The site on the UPF0102 protein A2570_01240, from the Parcubacteria group, poses a problem of mixed chemistry. Its largely helical surface sets lysines, arginines and a glutamate beside nonpolar side chains, so a binder has to cover hydrophobic patches without leaving charges buried and unpaired. Every statement here about structure or binding comes from computation, not experiment.

Target sequence: MISETGKIGEGLAVDYLKSEGFKILEKNFRTKFGELDIVCKKGKLLVFVEVKAAVSGPLTHDCKSVGNEVFQPEQHFTKQKITRLKRAAEIFLIKNKLPSDTEQRLDLAALDLDEEKKLLNLRYYENVTG

Starting antibody Fv: VH: QVQLQQPGTDLVKPGASVKLSCKASGYKFSWGELHWVKQRPGQGLEWIGNIELSIDEINQNEKFKNKATLTVDKSSSTAYMHLSSLTSEDSAVYYCAIFRLLLLYWGQGTTLTVSS VL: DIVMTQSQKFMSTSVGDRVSVTCKASQNIDGFVAWYQQKPGQSPKALIYSDDLQLSGVPDRFTGSGSGTDFTLTISDVQSEDLTEYFCEQISLDTFTFGGGTKLEIK

Predicted structure:
Amino acid sequence: MISETGKIGEGLAVDYLKSEGFKILEKNFRTKFGELDIVCKKGKLLVFVEVKAAVSGPLTHDCKSVGNEVFQPEQHFTKQKITRLKRAAEIFLIKNKLPSDTEQRLDLAALDLDEEKKLLNLRYYENVTG
Amino acid sequence: QVQLQQPGTDLVKPGASVKLSCKASGYKFSWGELHWVKQRPGQGLEWIGNIELSIDEINQNEKFKNKATLTVDKSSSTAYMHLSSLTSEDSAVYYCAIFRLLLLYWGQGTTLTVSS
Amino acid sequence: DIVMTQSQKFMSTSVGDRVSVTCKASQNIDGFVAWYQQKPGQSPKALIYSDDLQLSGVPDRFTGSGSGTDFTLTISDVQSEDLTEYFCEQISLDTFTFGGGTKLEIK
């Protein structure tokens, strides 16, 4: 089960994706290999969005622009996690009768929330698997 | 529409090395897994290993770790398997295959003959 | 390492019969079992993923079942073109293991 922070983060990521012209197809799609947080599309492109949300403290004079300096998408995805997500994506395609040549992409939405769980920052990373 | 093209035959001498190729069309090499499978005459299928294309991760059957080296050239959509120190035990058909929940798309196989 | 055993290398059957090809894992597997058909001189052809996901273009007479360590490919109403070889495969995240194969022959 995903945490309360994770659930709020997914909702905010959905709002962001809608604002960027994506159509949301599914949330929290579970398979034997793993769970797809958000499945969406833009035109013919099918996008699987992993959501990572964390509560950050308020800005301090010591913490001006810290959130993204040590954050690397590949450091947050293990090779096994990527494999699980890609296999869950294939199950989604088959169950939804999508063509086998459907263009696919794995993205990351990284969200920093304040102590009231309001959005402080959203960093969106396209195509984190390559 | 996914097609995997492999040379039909290759003849090599014992002790030599060979580099087998597998060229994909209708499939984008930046996503998915490409697998290699061995089949000796009259025998079953034996998994050699794969390359997880998006992260360049290689998984191999331990039996083949010192025999086979797997590589890929993404710009040409071609996978390679280098087989070293060939013996008659390496005479087999070698298939490449693309994993989609299972090994869904198969090449026609390369028949490797190791003979003096 | 997980070993997949198809204990019968040969099985005799007749056109119209129902036949079951079995595959046993050496331990409980955390993934799926796939089934493949191979005709002489041809590449393997994917048939069944897991126990209920039939691939496009595969006749309805092919069904898969099983759990834990015991897995079965069932062919109802066997046709002459089905008299060929079948392989199971265990599928995990980083290891893949084939069974030894089972050839169906005419009785």

Numbering runs sequentially along each chain. Binder residues are marked heavy-chain or light-chain, and all others belong to the target. Each trial edits the baseline, the best design so far.

Where heavy-chain S54L + light-chain L53T is made, predicted affinity climbs. In CDR-H2, heavy-chain Ser54 hydrogen-bonds to target Lys86, whereas the leucine rests against Thr129. In CDR-L2, the shorter threonine gives up most of a contact with target Ile94. Elsewhere, heavy-chain Glu33 gains a salt bridge to Lys86, and heavy-chain Arg100 a hydrogen bond to Gln104. Better pairing of the lysine may help, but neither edit is isolated. Both enter the baseline.

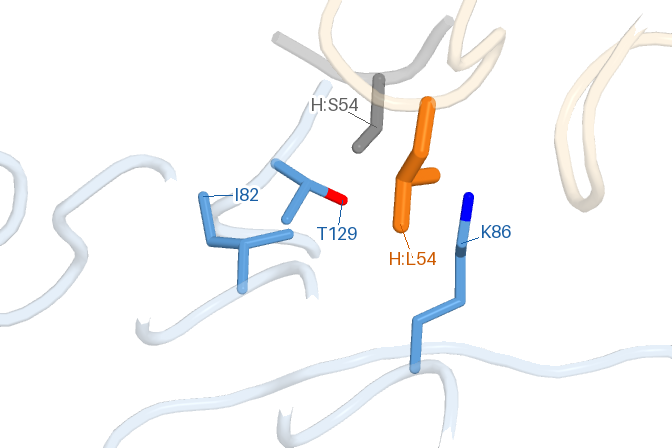
Heavy-chain S54L beside target Ile82, Lys86 and Thr129, with the old side chain gray, the new one orange and target residues blue. Each close-up shows one of several predicted models, with close polar atoms joined by dashes; a bond that most other predictions lack is treated as absent in the text.

If light-chain G31V is applied, binding is expected to go down. The CDR-L1 glycine only grazes target Lys32 and Phe33, and valine finds no lasting partner. Heavy-chain Trp31 adds packing, but the bond from heavy-chain Arg100 to Gln104 and the contact of light-chain Tyr49 with Ile94 are among the losses. A branched side chain may disturb how the loop sits, and glycine stays.

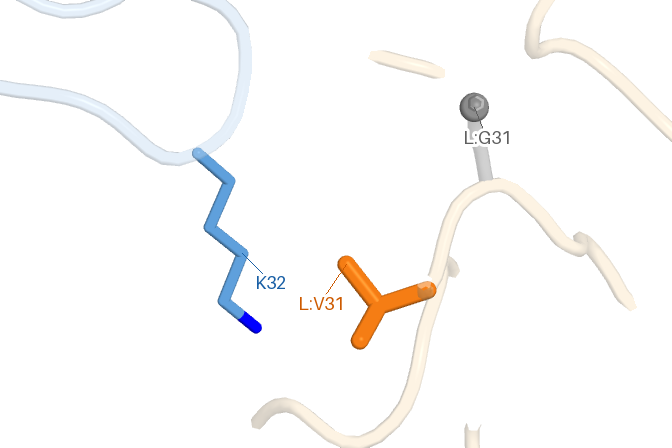
Light-chain G31V near target Lys32, with the old binder laid onto the new pose.

The computed interface for heavy-chain L54Y is likely on a par with the baseline's. Tyrosine trades the leucine's contact with target Thr129 for packing on Ile82 and Lys86, while heavy-chain Glu52 loses its salt bridge to that lysine. The position seems to accept either bulky side chain, and leucine is retained.

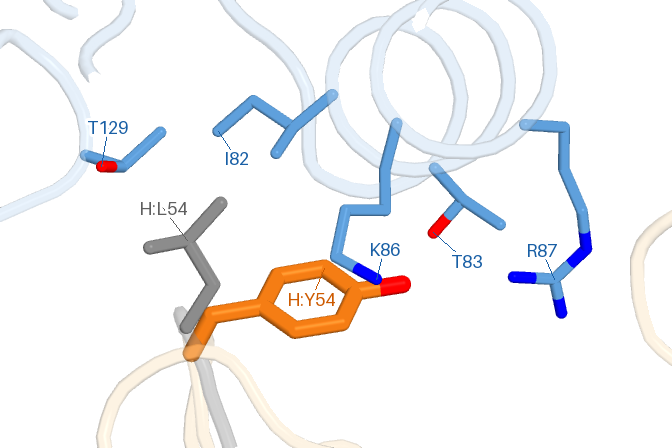
Heavy-chain L54Y among target Ile82, Thr83, Lys86, Arg87 and Thr129.

Here heavy-chain R100K + light-chain S92G keeps predicted binding steady. The CDR-H3 arginine forms a salt bridge with target Glu90 and hydrogen-bonds to Gln104 and the Ser100 backbone, whereas lysine only brushes Glu90 and Ser100. In CDR-L3, the hydrogen bond to target Arg87 survives because it uses the binder's backbone. The contacts do not explain why the losses cost so little. Neither edit is carried forward.

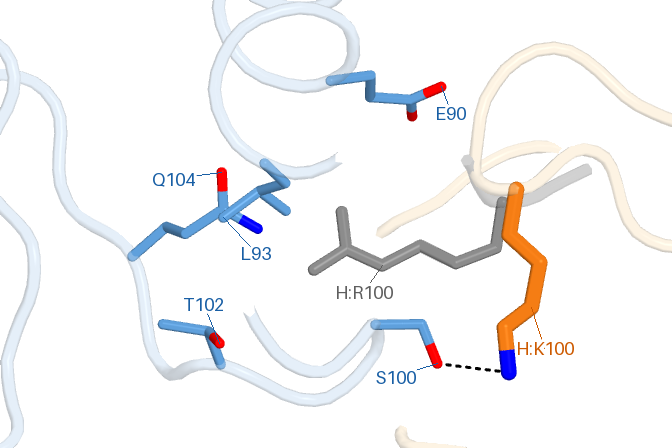
Heavy-chain R100K with target Glu90, Ser100 and Gln104.

Following light-chain G31Q, the binder is predicted to bind more weakly. Glutamine packs on target Lys32 and hydrogen-bonds to it, where glycine hardly reaches. However, heavy-chain Leu101 loses Ser100, and light-chain Tyr49 again loses Ile94. A local gain apparently fails to repay lost packing elsewhere, and the baseline stands.

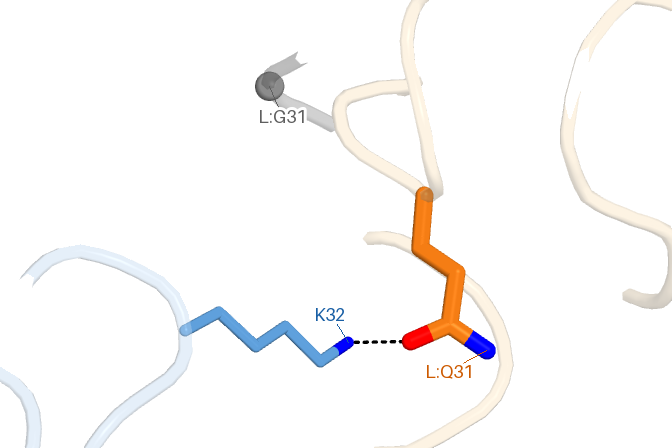
Light-chain G31Q near target Lys32, with the old binder superimposed on the new pose.

Once heavy-chain F99R + light-chain G31A is made, the modelled binder grips the target more loosely than the baseline does. Heavy-chain Phe99 in CDR-H3 lies against target Arg87, while its replacement merely skims Glu90, and neighboring heavy-chain Arg100 loses Glu90 and Gln104. Extra positive charge near Arg87 may be unfavorable. The alanine makes no steady contact and could also contribute, given the other replacements of this glycine. Both edits are dropped.

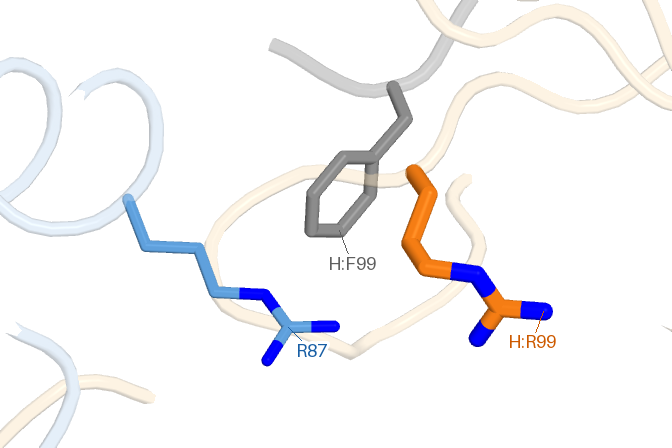
Heavy-chain F99R beside target Arg87.

Where light-chain L93D is made, predicted affinity slips. The CDR-L3 leucine packs against target Phe33, Thr83 and Arg84, whereas aspartate makes only glancing contact with Arg87. Heavy-chain Glu52 also loses its hydrogen bond to Thr83. An acid might seem suited to the nearby arginines, but their side chains have nonpolar stems too, and this spot appears to favor packing. Leucine stays.

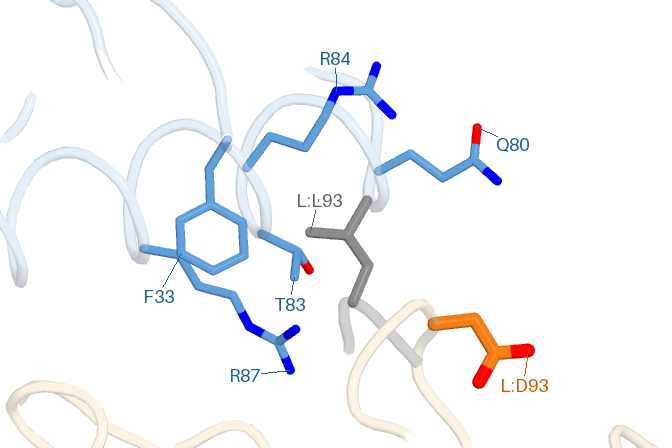
Light-chain L93D among target Phe33, Thr83, Arg84 and Arg87.

If heavy-chain E57Y + heavy-chain L102H is applied, binding is expected to stay flat. In CDR-H2, tyrosine keeps the glutamate's packing on target Lys79 but not its salt bridge, a role that heavy-chain Glu52 takes up. In CDR-H3, histidine retains the leucine's contacts with Glu90 and Ile94, adding Phe33, Ile91 and a hydrogen bond to the Arg87 backbone. Light-chain Tyr49 loses Ile94. Gains and losses may cancel, and neither edit is kept.

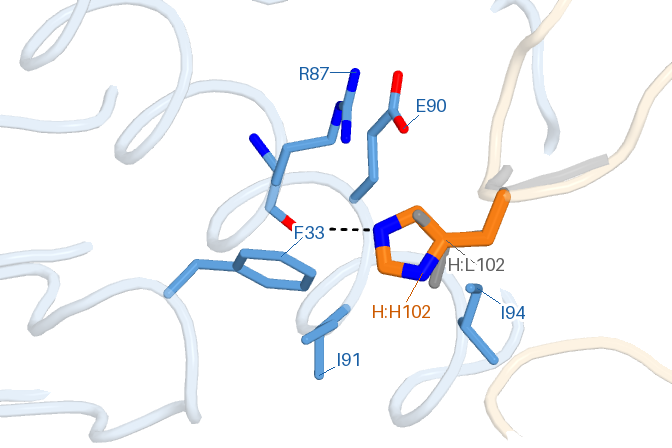
Heavy-chain L102H among target Phe33, Arg87, Glu90, Ile91 and Ile94.

The computed interface for heavy-chain W31T + light-chain L93K is likely far worse than the baseline's. The CDR-H1 tryptophan spans target Lys86, Gln104 and Arg105 and hydrogen-bonds to the Gln104 backbone, while threonine scarcely reaches Lys86. The light-chain lysine holds none of the leucine's contacts with Phe33, Thr83 and Arg84. Stripping two packing patches at once probably explains the large drop, though their shares are unknown. Both edits are discarded.

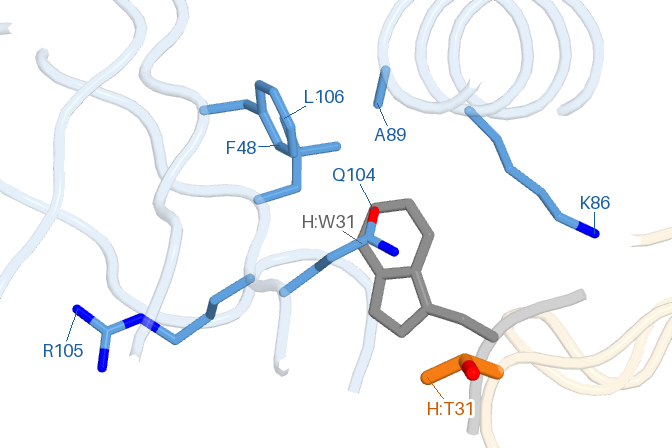
Heavy-chain W31T with target Phe48, Lys86, Gln104 and Arg105.

Here heavy-chain R100K, on its own, lowers predicted binding. Lysine packs on target Ser100 but reproduces neither the arginine's Glu90 salt bridge nor its hydrogen bonds, so positive charge alone seems insufficient. Since the same edit is neutral alongside light-chain S92G, that glycine may supply a compensating benefit. The baseline keeps arginine.

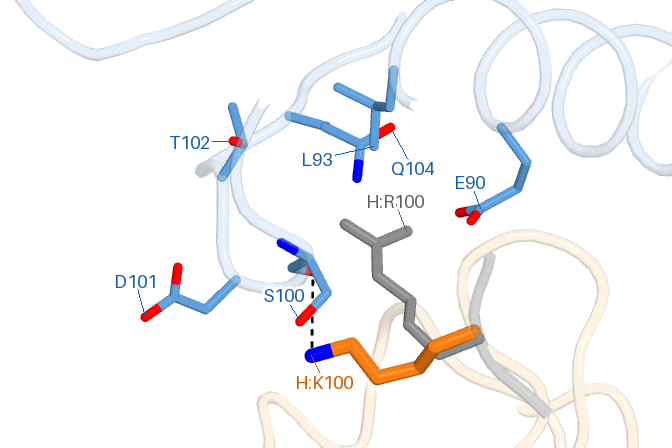
Heavy-chain R100K beside target Glu90, Leu93, Ser100 and Gln104.

Following heavy-chain G32S, the binder is predicted to bind more strongly. This CDR-H1 glycine lightly touches target Lys86, and serine has no stable target contact, so the contacts do not explain the gain. Serine might restrain the loop that presents heavy-chain Trp31, but that is conjecture. The edit joins the baseline.

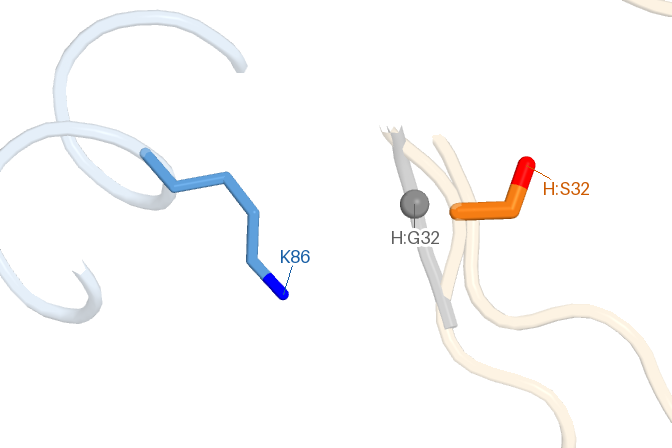
Heavy-chain G32S near target Lys86.

Once heavy-chain L54K + heavy-chain L102V is made, the modelled grip is far looser than the baseline's. Lysine preserves the contact with target Thr129, but valine loses the whole patch of Phe33, Glu90, Ile91 and Ile94 that heavy-chain Leu102 covers. The pose shifts, heavy-chain Leu101 moves onto part of that patch, and heavy-chain Glu33 loses its salt bridge to Arg87. Valine may be too short, although a new lysine near a basic surface could also hurt. Neither edit survives.

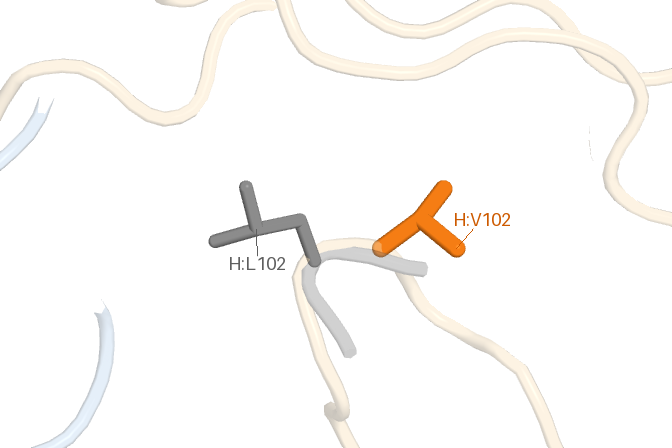
Heavy-chain L102V, with the old binder laid onto the new pose and no target residue close enough to draw.

Where heavy-chain R100P is made, predicted affinity is preserved. Proline abandons the arginine's bonds to target Glu90, Ser100 and Gln104 and packs on Arg87, which heavy-chain Phe99 releases. Heavy-chain Leu54 gains Ile82 and Lys86, and light-chain Tyr49 gains Ile91. This repacking may offset the lost polar network in a way that lysine does not. Arginine remains in the baseline, but it appears replaceable.

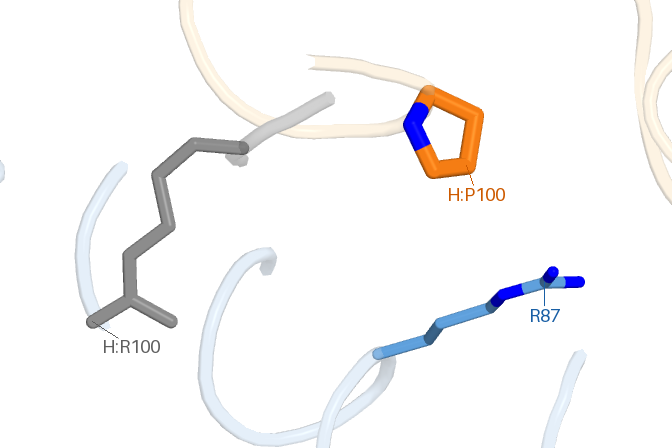
Heavy-chain R100P beside target Arg87, with the old binder overlaid on the new pose.

If heavy-chain E57G + light-chain S50P is applied, binding is expected to stay level. In this baseline the glutamate packs on target Lys79 without a salt bridge, and glycine removes that contact. The CDR-L2 position has no persistent target contact as either serine or proline. Neither original side chain seems to contribute much, and the baseline is unchanged.

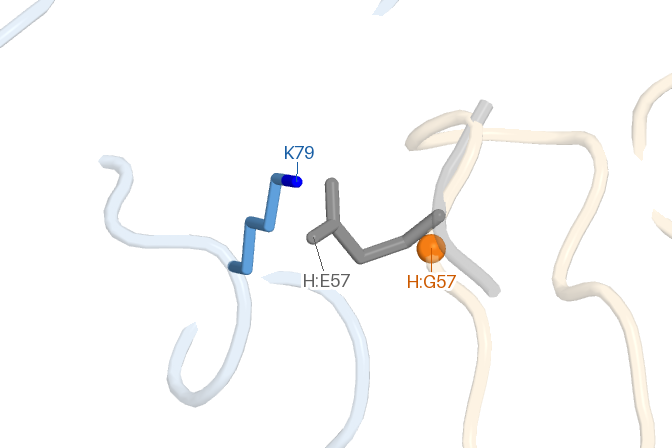
Heavy-chain E57G near target Lys79.

The computed interface for light-chain S92Y + light-chain L93D is likely much poorer than the baseline's. Tyrosine loses the serine's backbone hydrogen bond to target Arg87 and finds no other partner, while aspartate again forfeits packing on Thr83 and Arg84. The drop exceeds that for aspartate alone on an earlier baseline, suggesting that the bulky ring further unsettles CDR-L3. Both edits are dropped.

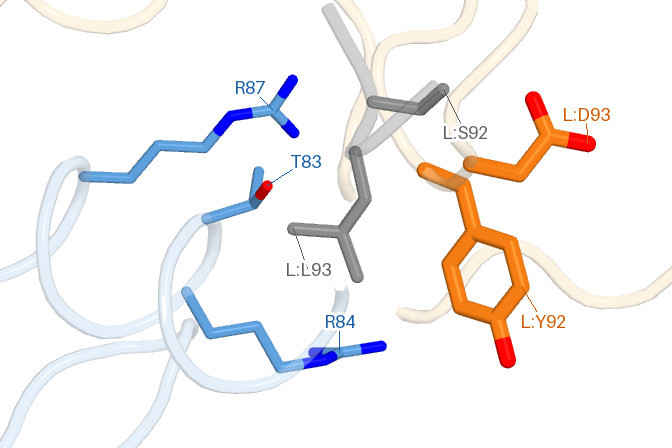
Light-chain S92Y + L93D with target Thr83, Arg84 and Arg87.

Here heavy-chain E57K + light-chain S92G raises predicted binding. Despite the like charges, lysine keeps the glutamate's packing on target Lys79, and it adds a hydrogen bond to Thr83. Heavy-chain Ile55 gains a backbone hydrogen bond to Lys79, although heavy-chain Leu102 loses Phe33. Glycine preserves the backbone bond to Arg87, and its earlier pairing hints that it helps, so the lysine cannot take sole credit. Both edits are kept.

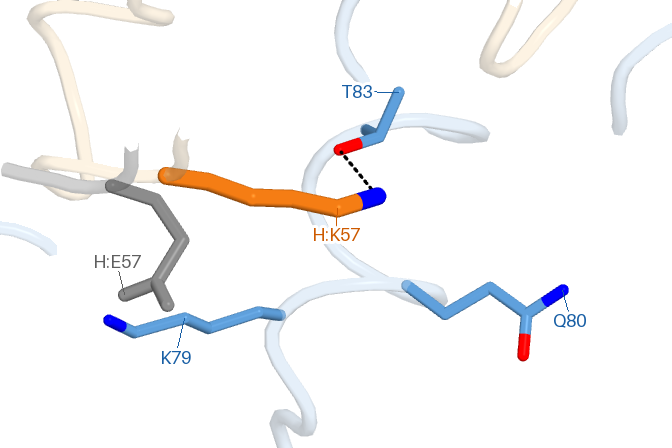
Heavy-chain E57K beside target Lys79, Gln80 and Thr83.

This is the best design overall, carrying heavy-chain G32S + S54L + E57K and light-chain L53T + S92G. It is predicted to bind far better than the starting design, and its interface is modelled with confidence.

Final sequence: VH: QVQLQQPGTDLVKPGASVKLSCKASGYKFSWSELHWVKQRPGQGLEWIGNIELLIDKINQNEKFKNKATLTVDKSSSTAYMHLSSLTSEDSAVYYCAIFRLLLLYWGQGTTLTVSS VL: DIVMTQSQKFMSTSVGDRVSVTCKASQNIDGFVAWYQQKPGQSPKALIYSDDTQLSGVPDRFTGSGSGTDFTLTISDVQSEDLTEYFCEQIGLDTFTFGGGTKLEIK

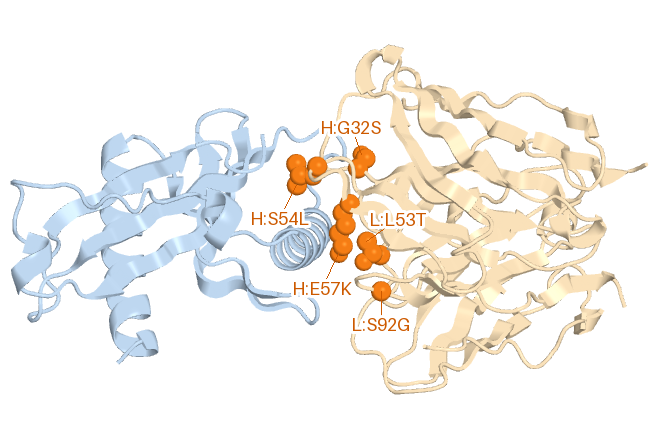
The final complex, with the target pale blue, the binder pale orange and side chains that differ from the start as orange spheres.

For this target, the predictions favor large packing side chains: heavy-chain Trp31 across Lys86, Gln104 and Arg105, heavy-chain Phe99 on Arg87, and light-chain Leu93 on Thr83 and Arg84. Of these, only the leucine is tested alone. Heavy-chain Leu101 and Leu102 cover the nonpolar patch around Ile94, heavy-chain Ile55 lies on Lys79 and Ile82, and heavy-chain position 54 accepts leucine or tyrosine.

Charges are favored where they have specific partners. Heavy-chain Glu33 pairs with Lys86 and Arg87, heavy-chain Glu52 with Lys86, and heavy-chain Arg100 with Glu90, although proline is tolerated in place of that arginine. Heavy-chain position 57 need not be acidic. Light-chain positions 31 and 92 do best small, with glycine at the first and glycine or serine offering the backbone to Arg87 at the second. The predictions argue against enlarging those two positions, putting a charge at light-chain 93 or swapping heavy-chain Arg100 for lysine alone. On the evidence of paired edits, they also disfavor arginine at heavy-chain 99 and shorter side chains at heavy-chain 31 and 102.